The binder, an antibody Fv, covered a largely helical surface on the B12-binding N-terminal domain of Escherichia coli methionine synthase, where a stretch rich in glutamate and glutamine lay beside a more hydrophobic patch. All structures and binding outcomes described here were computed rather than measured.

Target sequence: QQAEWRSWEVNKRLEYSLVKGITEFIEQDTEEARQQATRPIEVIEGPLMDGMNVVGDLFGEGKMFLPQVVKSARVMKQAVAYLEPFIEASKEQGK

Starting design: VH: QVQLVQSGAEVKKPGASVKVSCKAFGYTFTSDYIHWVRQAPGQGLEWVGWINPLNGKTRYAQKFQGRVTMTRDTSISTAYMELSRLRSDDTAVYYCARGQYLPKGTLLYYWGQGTMVTVSS VL: DIQMTQSPSSVSASVGDRVTIACQASQSIVNFLNWYQQRPGKAPQLLIYKADNLASGVPSRFSGSGSGTDFTLTINSLQPEDFATYYCQQTVAIPWTFGGGTKLEIK

Folding the sequences together gives this model.
Amino acid sequence: QQAEWRSWEVNKRLEYSLVKGITEFIEQDTEEARQQATRPIEVIEGPLMDGMNVVGDLFGEGKMFLPQVVKSARVMKQAVAYLEPFIEASKEQGK
Amino acid sequence: QVQLVQSGAEVKKPGASVKVSCKAFGYTFTSDYIHWVRQAPGQGLEWVGWINPLNGKTRYAQKFQGRVTMTRDTSISTAYMELSRLRSDDTAVYYCARGQYLPKGTLLYYWGQGTMVTVSS
Amino acid sequence: DIQMTQSPSSVSASVGDRVTIACQASQSIVNFLNWYQQRPGKAPQLLIYKADNLASGVPSRFSGSGSGTDFTLTINSLQPEDFATYYCQQTVAIPWTFGGGTKLEIK
Repeated sequence: QQAEWRSWEVNKRLEYSLVKGITEFIEQDTEEARQQATRPIEVIEGPLMDGMNVVGDLFGEGKMFLPQVVKSARVMKQAVAYLEPFIEASKEQGK
Repeated sequence: QVQLVQSGAEVKKPGASVKVSCKAFGYTFTSDYIHWVRQAPGQGLEWVGWINPLNGKTRYAQKFQGRVTMTRDTSISTAYMELSRLRSDDTAVYYCARGQYLPKGTLLYYWGQGTMVTVSS
Repeated sequence: DIQMTQSPSSVSASVGDRVTIACQASQSIVNFLNWYQQRPGKAPQLLIYKADNLASGVPSRFSGSGSGTDFTLTINSLQPEDFATYYCQQTVAIPWTFGGGTKLEIK
């Protein structure tokens, strides 16, 4: 049977991947979130940041330790790297 | 194994509505989005929108906003597209397609057979 | 909306020929460009995704290239089943838009 979290809303799947340090699905889930967003940066500012805030809270509460936080950061790095070409394309706004 | 089966051809008068169904087989219906694409006779392809069967969220091309409604019934793995206030230029084959989000991008690999909708007075 | 312009609108060629079809986007779509083949009376079939990746079951005589705004589909050594209409499609921004199509006809 499929893991239960794979059937969740994409934003919740992104948060879960960040908290658990799971890289297997991060690019496809990030693409799904991007297709729902108006601008690519919103994926970072919204669900990805929300997930990292959960990681930060768990770390600060002593419920998550540095090796786990490093895994979460690696997941975040992959998601951001996936989005970079789209973010750059949207920067034709001229700043 | 993966198959999308659409409802049969429809003939409608201007001003009416049409509702096309797309039944999914061979995969978990809620795992991927259903996209709708139409093609007027002798013309190219035009994206209409998508529905996420998991939660019912939709996105429509602006051209159809206000006239198109996409729904689904997860108990029978079926997506629907309803187009209202039909005009003769809505005459087209309407396709549903499974939108997959893979590590290598987004693609429409599996398509339904198409539903011809003819709008004539 | 991102406009996709295909050229030529039609091309005549013989079995065995090499054909190149161009697709131009009105703004950068990076490499998020798909190619579809449509035979008369049939649904489109995916050929190429993300500019240069062959879809499952597609013969190696098909290839794609390009990035940014300029993309090409190349068919080496045309076969009888390749006479069809070809569409490019961008997936960067909603609405997803297709090129106007290129009809490949037997000479």

Numbering is sequential along each chain. Binder residues are marked VH or VL, and unmarked residues belong to the target. Initially, VH Tyr33, VH Trp50, VH Tyr101, VH Thr106 and the third VL loop met the polar helix from Glu31 to Gln36. VH Leu54 and VH Asn55 reached Glu9, while VL Val30 and VL Phe32 covered Pro85 and Phe86.

The first step, VL A93E, replaced an alanine that had no steady contact with the target. The swap made predicted binding slightly stronger and was kept. VL Glu93 formed a hydrogen bond with Gln93, suggesting that the longer polar side chain reached a partner unavailable to alanine.

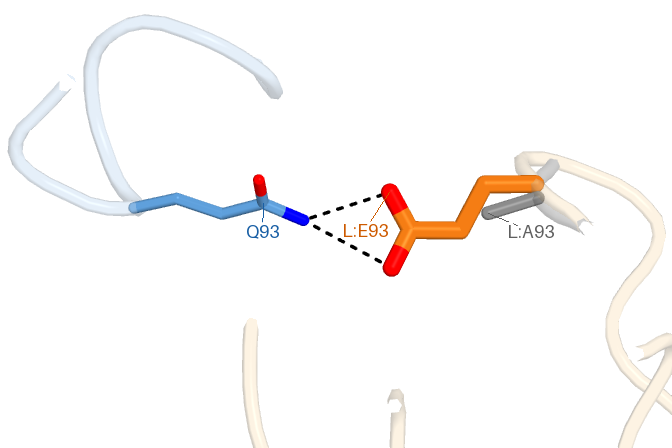
VL A93E is shown beside Gln93, with the old side chain in gray, the new one in orange and the target in blue. Dashes in these pictures mark polar contacts in a single prediction; only those that persist from model to model count as bonds in the text.

VH Y33T and VH N52Q came together. The tyrosine had packed against and hydrogen-bonded to Glu32 and Gln36, which the asparagine only grazed. This sequence was predicted to bind about as tightly as the running best and was set aside. VH Thr33 made no stable contact, but VH Gln52 bonded to Glu32, VH Lys57 bonded to the Gln36 backbone, and VH Tyr101 met Gln28, perhaps offsetting the loss.

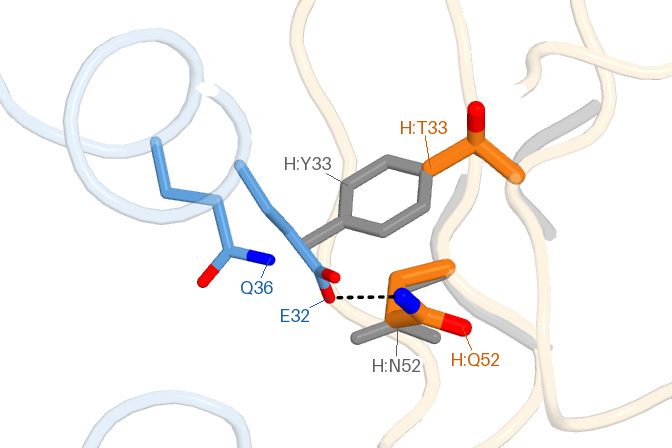
VH Y33T and VH N52Q are shown with Glu32 and Gln36.

VH L54Y replaced a leucine resting against Glu9. When it was modeled, the complex was greatly destabilized, and leucine stayed. The tyrosine could not be placed reliably, so no contacts explain the result, although its ring may have been too bulky for this site.

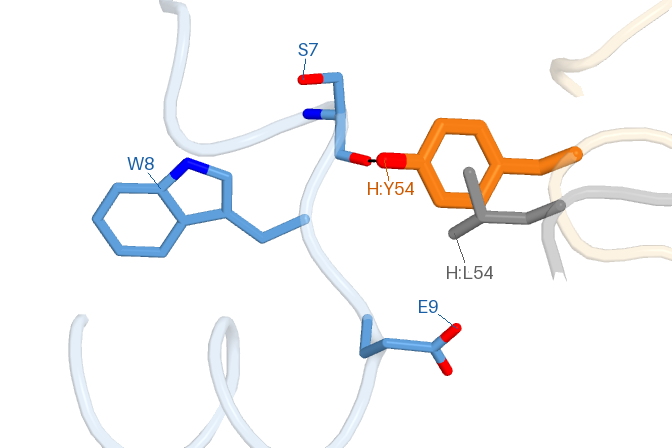
VH L54Y is shown with Ser7, Trp8 and Glu9.

The next step combined VH S31K, at a serine without a steady partner, and VL F32N, at a phenylalanine lying against Phe86. The pair made predicted binding stronger and entered the running best. VH Lys31 only brushed Gln2, and VL Asn32 still lay against Phe86. These contacts did not explain the gain, and neither swap could be credited alone.

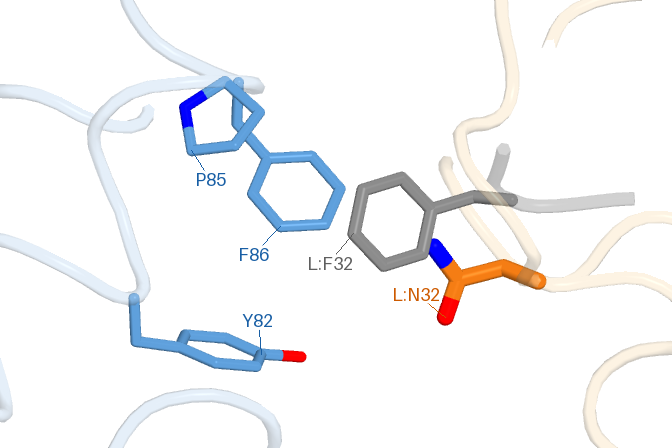
VL F32N is shown with Tyr82, Pro85 and Phe86.

VL K50W replaced a lysine in marginal contact with Tyr82. The sequence containing it was predicted to bind more tightly and was carried forward. VL Trp50 packed against Phe86, although VL Gln27 lost a hydrogen bond to Gln93. An aromatic ring probably suited this hydrophobic patch better than a charged side chain.

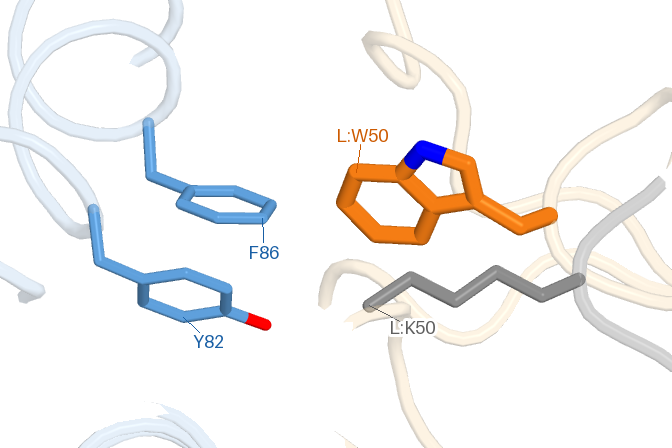
VL K50W is shown with Tyr82 and Phe86.

VH K57Y changed a lysine that skimmed Gln36. The modeled complex was essentially unaffected, and the swap was dropped. Tyrosine likewise only skimmed Gln36, suggesting a peripheral position. Hydrogen bonds from VH Asn55 to Glu9 and from VL Gln27 to Gln93 appeared without evident benefit.

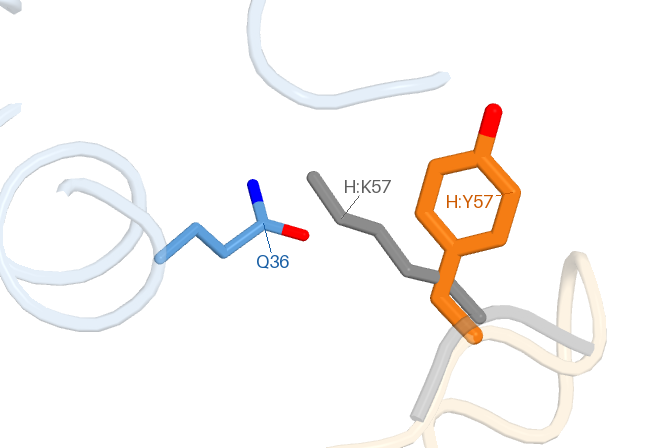
VH K57Y is shown beside Gln36.

VL V92F altered a residue whose backbone hydrogen-bonded to Arg34. It made predicted binding stronger and was retained. VL Phe92 preserved that bond and laid its ring against Phe86 and Ala89, plausibly burying more of the hydrophobic patch.

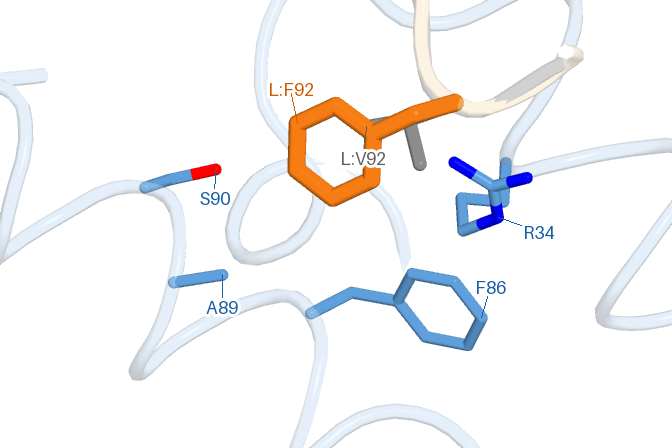
VL V92F is shown with Arg34, Phe86, Ala89 and Ser90.

VH L54N put a polar residue in place of the leucine against Glu9. This sequence was predicted to bind more loosely and was discarded. VH Asn54 hydrogen-bonded to Glu9 and the Ser7 backbone, and other bonds appeared elsewhere, but VH Tyr33 lost its packing on Gln36, VH Arg59 its bond to that residue's backbone, and VH Thr106 its packing on Gln35. The new bonds, which carry the cost of displacing water, apparently did not repay these losses.

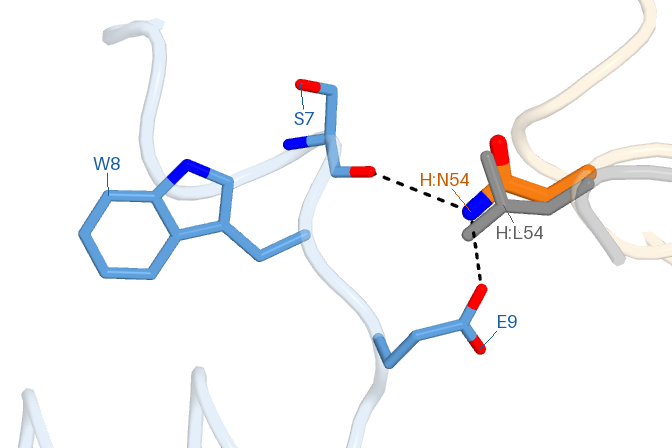
VH L54N is shown with Ser7, Trp8 and Glu9.

VH Y33N, made alone, removed the tyrosine that packed against and bonded to Glu32 and Gln36. When it was modeled, the complex was slightly stabilized, and the swap joined the running best. VH Asn33 scarcely reached Gln36, so the contacts did not account for the gain, but the tyrosine seemed dispensable.

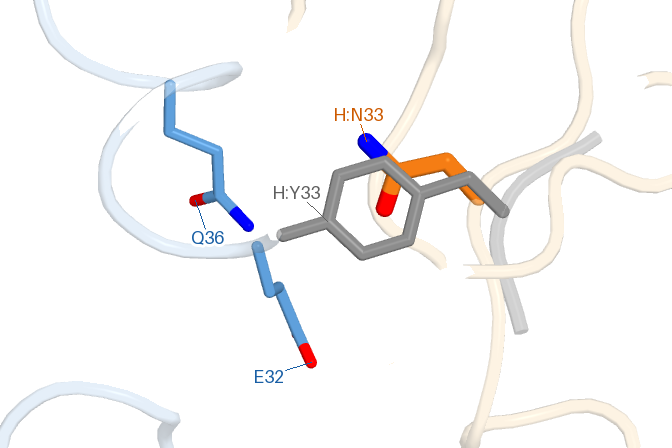
VH Y33N is shown with Glu32 and Gln36.

VH N55H replaced an asparagine that lay against Glu9 and hydrogen-bonded to it. The swap made little difference to predicted binding and was not kept. Histidine only grazed Glu9 and Gln36, while new bonds from VH Asn52 to Gln36 and from the VH Gly105 backbone to Tyr82 may have compensated.

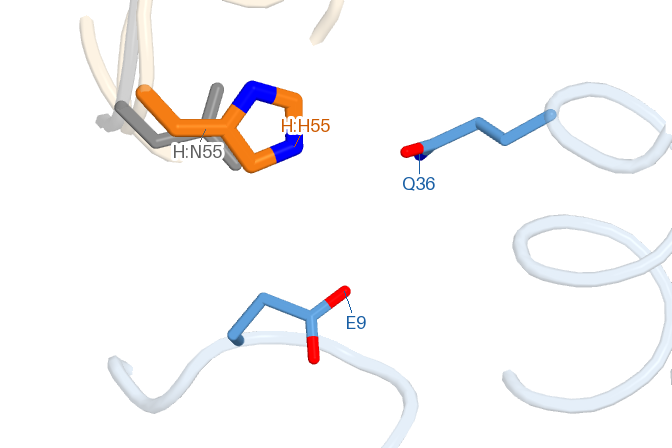
VH N55H is shown with Glu9 and Gln36.

VH T106Y was paired with VL N32Y. The threonine had bonded to Glu31 and Gln35 and packed against the latter, while the asparagine had bonded to Arg34 and rested on Phe86. The sequence containing both was predicted to bind far more loosely and was rejected. VH Tyr106 still touched Gln35, and VL Tyr32 touched Phe86 and bonded to Tyr82, but the original hydrogen bonds were gone. The binder shifted, losing packing on Glu27, Pro85 and Gln93, possibly because one or both rings did not fit.

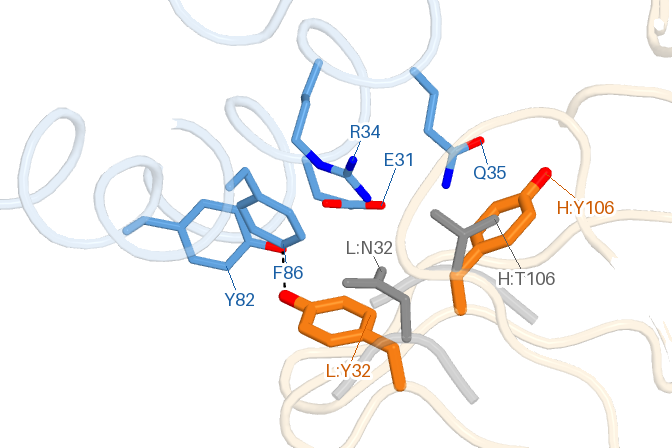
VL N32Y and VH T106Y are shown with Glu31, Arg34, Gln35, Tyr82 and Phe86.

VL F92V restored valine where phenylalanine had covered Phe86 and Ala89 and bonded through its backbone to Arg34. The modeled complex was about as stable as before, and the running best kept phenylalanine. The backbone bond survived, but the ring's packing disappeared, as did the bond from VL Asn32 to Arg34 and a salt bridge from VL Glu93 to Lys95. Why this cost so little was unclear, and the ring's earlier advantage may have depended on the surrounding sequence.

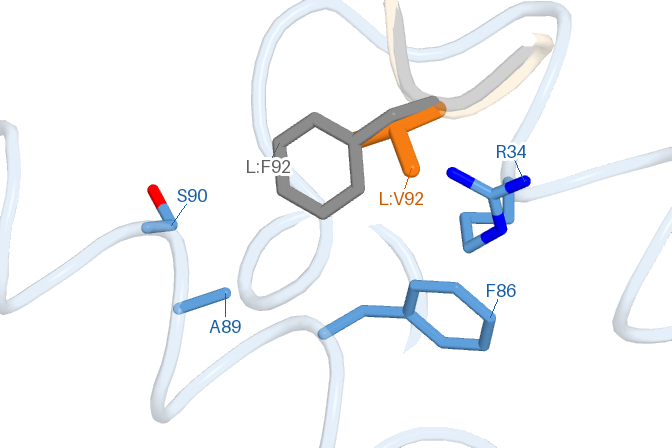
VL F92V is shown with Arg34, Phe86, Ala89 and Ser90.

VH Y101E and VH T106H replaced the tyrosine lying across Glu31, Glu32 and Gln35 and the threonine bonded to Glu31 and Gln35. Together they made predicted binding much weaker, and neither was kept. The new residues could not be positioned with confidence. Repulsion between VH Glu101 and the acidic helix was a plausible cause, but could not be separated from loss of the threonine.

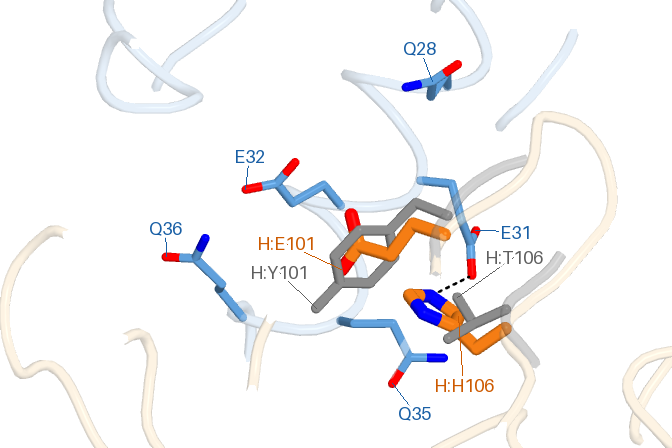
VH Y101E and VH T106H are shown with Gln28, Glu31, Glu32, Gln35 and Gln36.

VL T91N changed a residue that held Arg34 and Gln35 through backbone hydrogen bonds. This sequence was predicted to bind with nearly unchanged tightness and was not adopted. Those bonds persisted, probably because they did not require a particular side chain. Elsewhere, VH Asn52 gained a bond to Gln36, while some packing on Glu27 and Gln35 was lost.

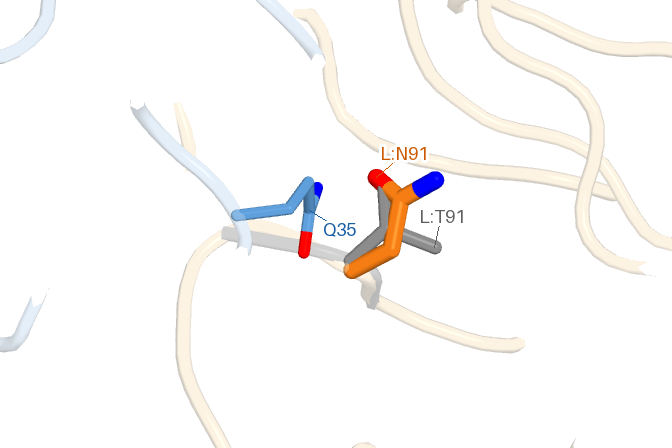
VL T91N is shown beside Gln35.

VH L102Q and VH T106E replaced a leucine lightly touching Glu27, Gln28, Glu31 and Tyr82, and again the threonine bonded to Glu31 and Gln35. When they were modeled, the complex was strongly destabilized, and the running best stood. VH Gln102 only brushed Gln28, and VH Glu106 only Gln35, while VH Tyr101 lost its packing on Gln35 and VH Pro103 on Glu27. A carboxylate near Glu31 may have unsettled the loop, though neither swap was tested alone.

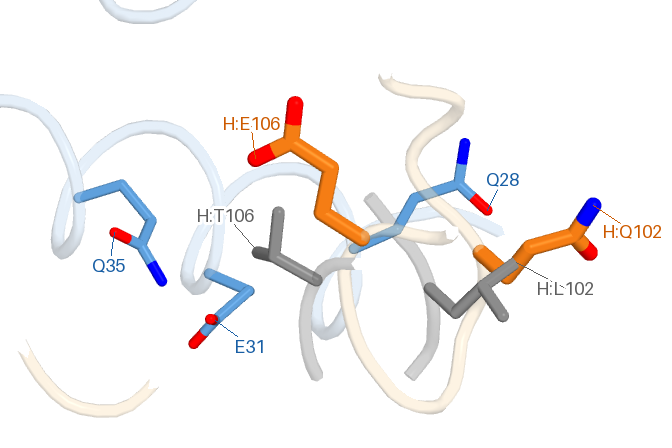
VH T106E and VH L102Q are shown with Gln28, Glu31 and Gln35.

VH L54F and VL N32Q enlarged the leucine against Glu9 and the asparagine that engaged Arg34 and Phe86. The sequence containing them was predicted to bind far more loosely and was discarded. Both new residues kept their predecessors' contacts, but VH Asn55 lost Glu9, VH Pro103 lost Glu27, and VH Lys31 came near the similarly charged Arg6. These changes may have outweighed new hydrogen bonds to Gln36 and Thr38. The result echoed VH L54Y, although either swap could have been responsible.

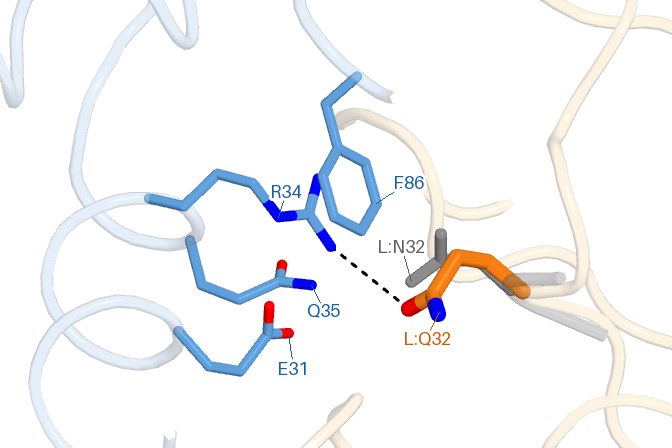
VL N32Q is shown with Glu31, Arg34, Gln35 and Phe86.

The best design overall carried VH S31K and VH Y33N together with VL F32N, VL K50W, VL V92F and VL A93E, and was predicted to bind far more strongly than the starting design.

Final design: VH: QVQLVQSGAEVKKPGASVKVSCKAFGYTFTKDNIHWVRQAPGQGLEWVGWINPLNGKTRYAQKFQGRVTMTRDTSISTAYMELSRLRSDDTAVYYCARGQYLPKGTLLYYWGQGTMVTVSS VL: DIQMTQSPSSVSASVGDRVTIACQASQSIVNNLNWYQQRPGKAPQLLIYWADNLASGVPSRFSGSGSGTDFTLTINSLQPEDFATYYCQQTFEIPWTFGGGTKLEIK

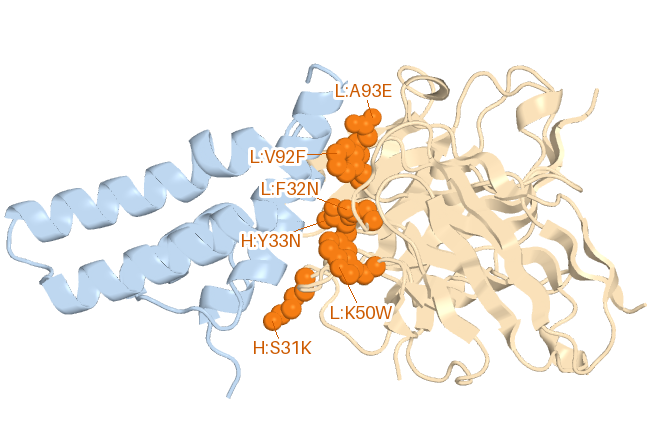
The whole final complex is shown with the target in pale blue, the binder in pale orange and the side chains that differ from the start as orange spheres.

Taken together, the predictions favored mostly uncharged partners for the polar helix: an aromatic VH Tyr101 across Glu31, Glu32 and Gln35, a small hydrogen-bonding VH Thr106, and VH Trp50 and VL Trp96 against Gln36 and Gln35, respectively. Every replacement of VH Thr106 fared much worse, although each came with a second swap. Beside Glu9, the aliphatic VH Leu54 was preferred to tyrosine or asparagine.

Around Phe86, the predictions favored the aromatic VL Trp50 and, less consistently, VL Phe92, alongside a compact VL Asn32 whose own contribution was never isolated. VL positions 91 and 92 held Arg34 through the backbone and tolerated different side chains. Slight gains came from an acidic VL Glu93 near Gln93 and Lys95 and from the smaller VH Asn33. The models argued against aromatic rings at VH position 54, and against combinations that enlarged VL Asn32, replaced VH Thr106 or brought acidic residues toward Glu31 and Glu32.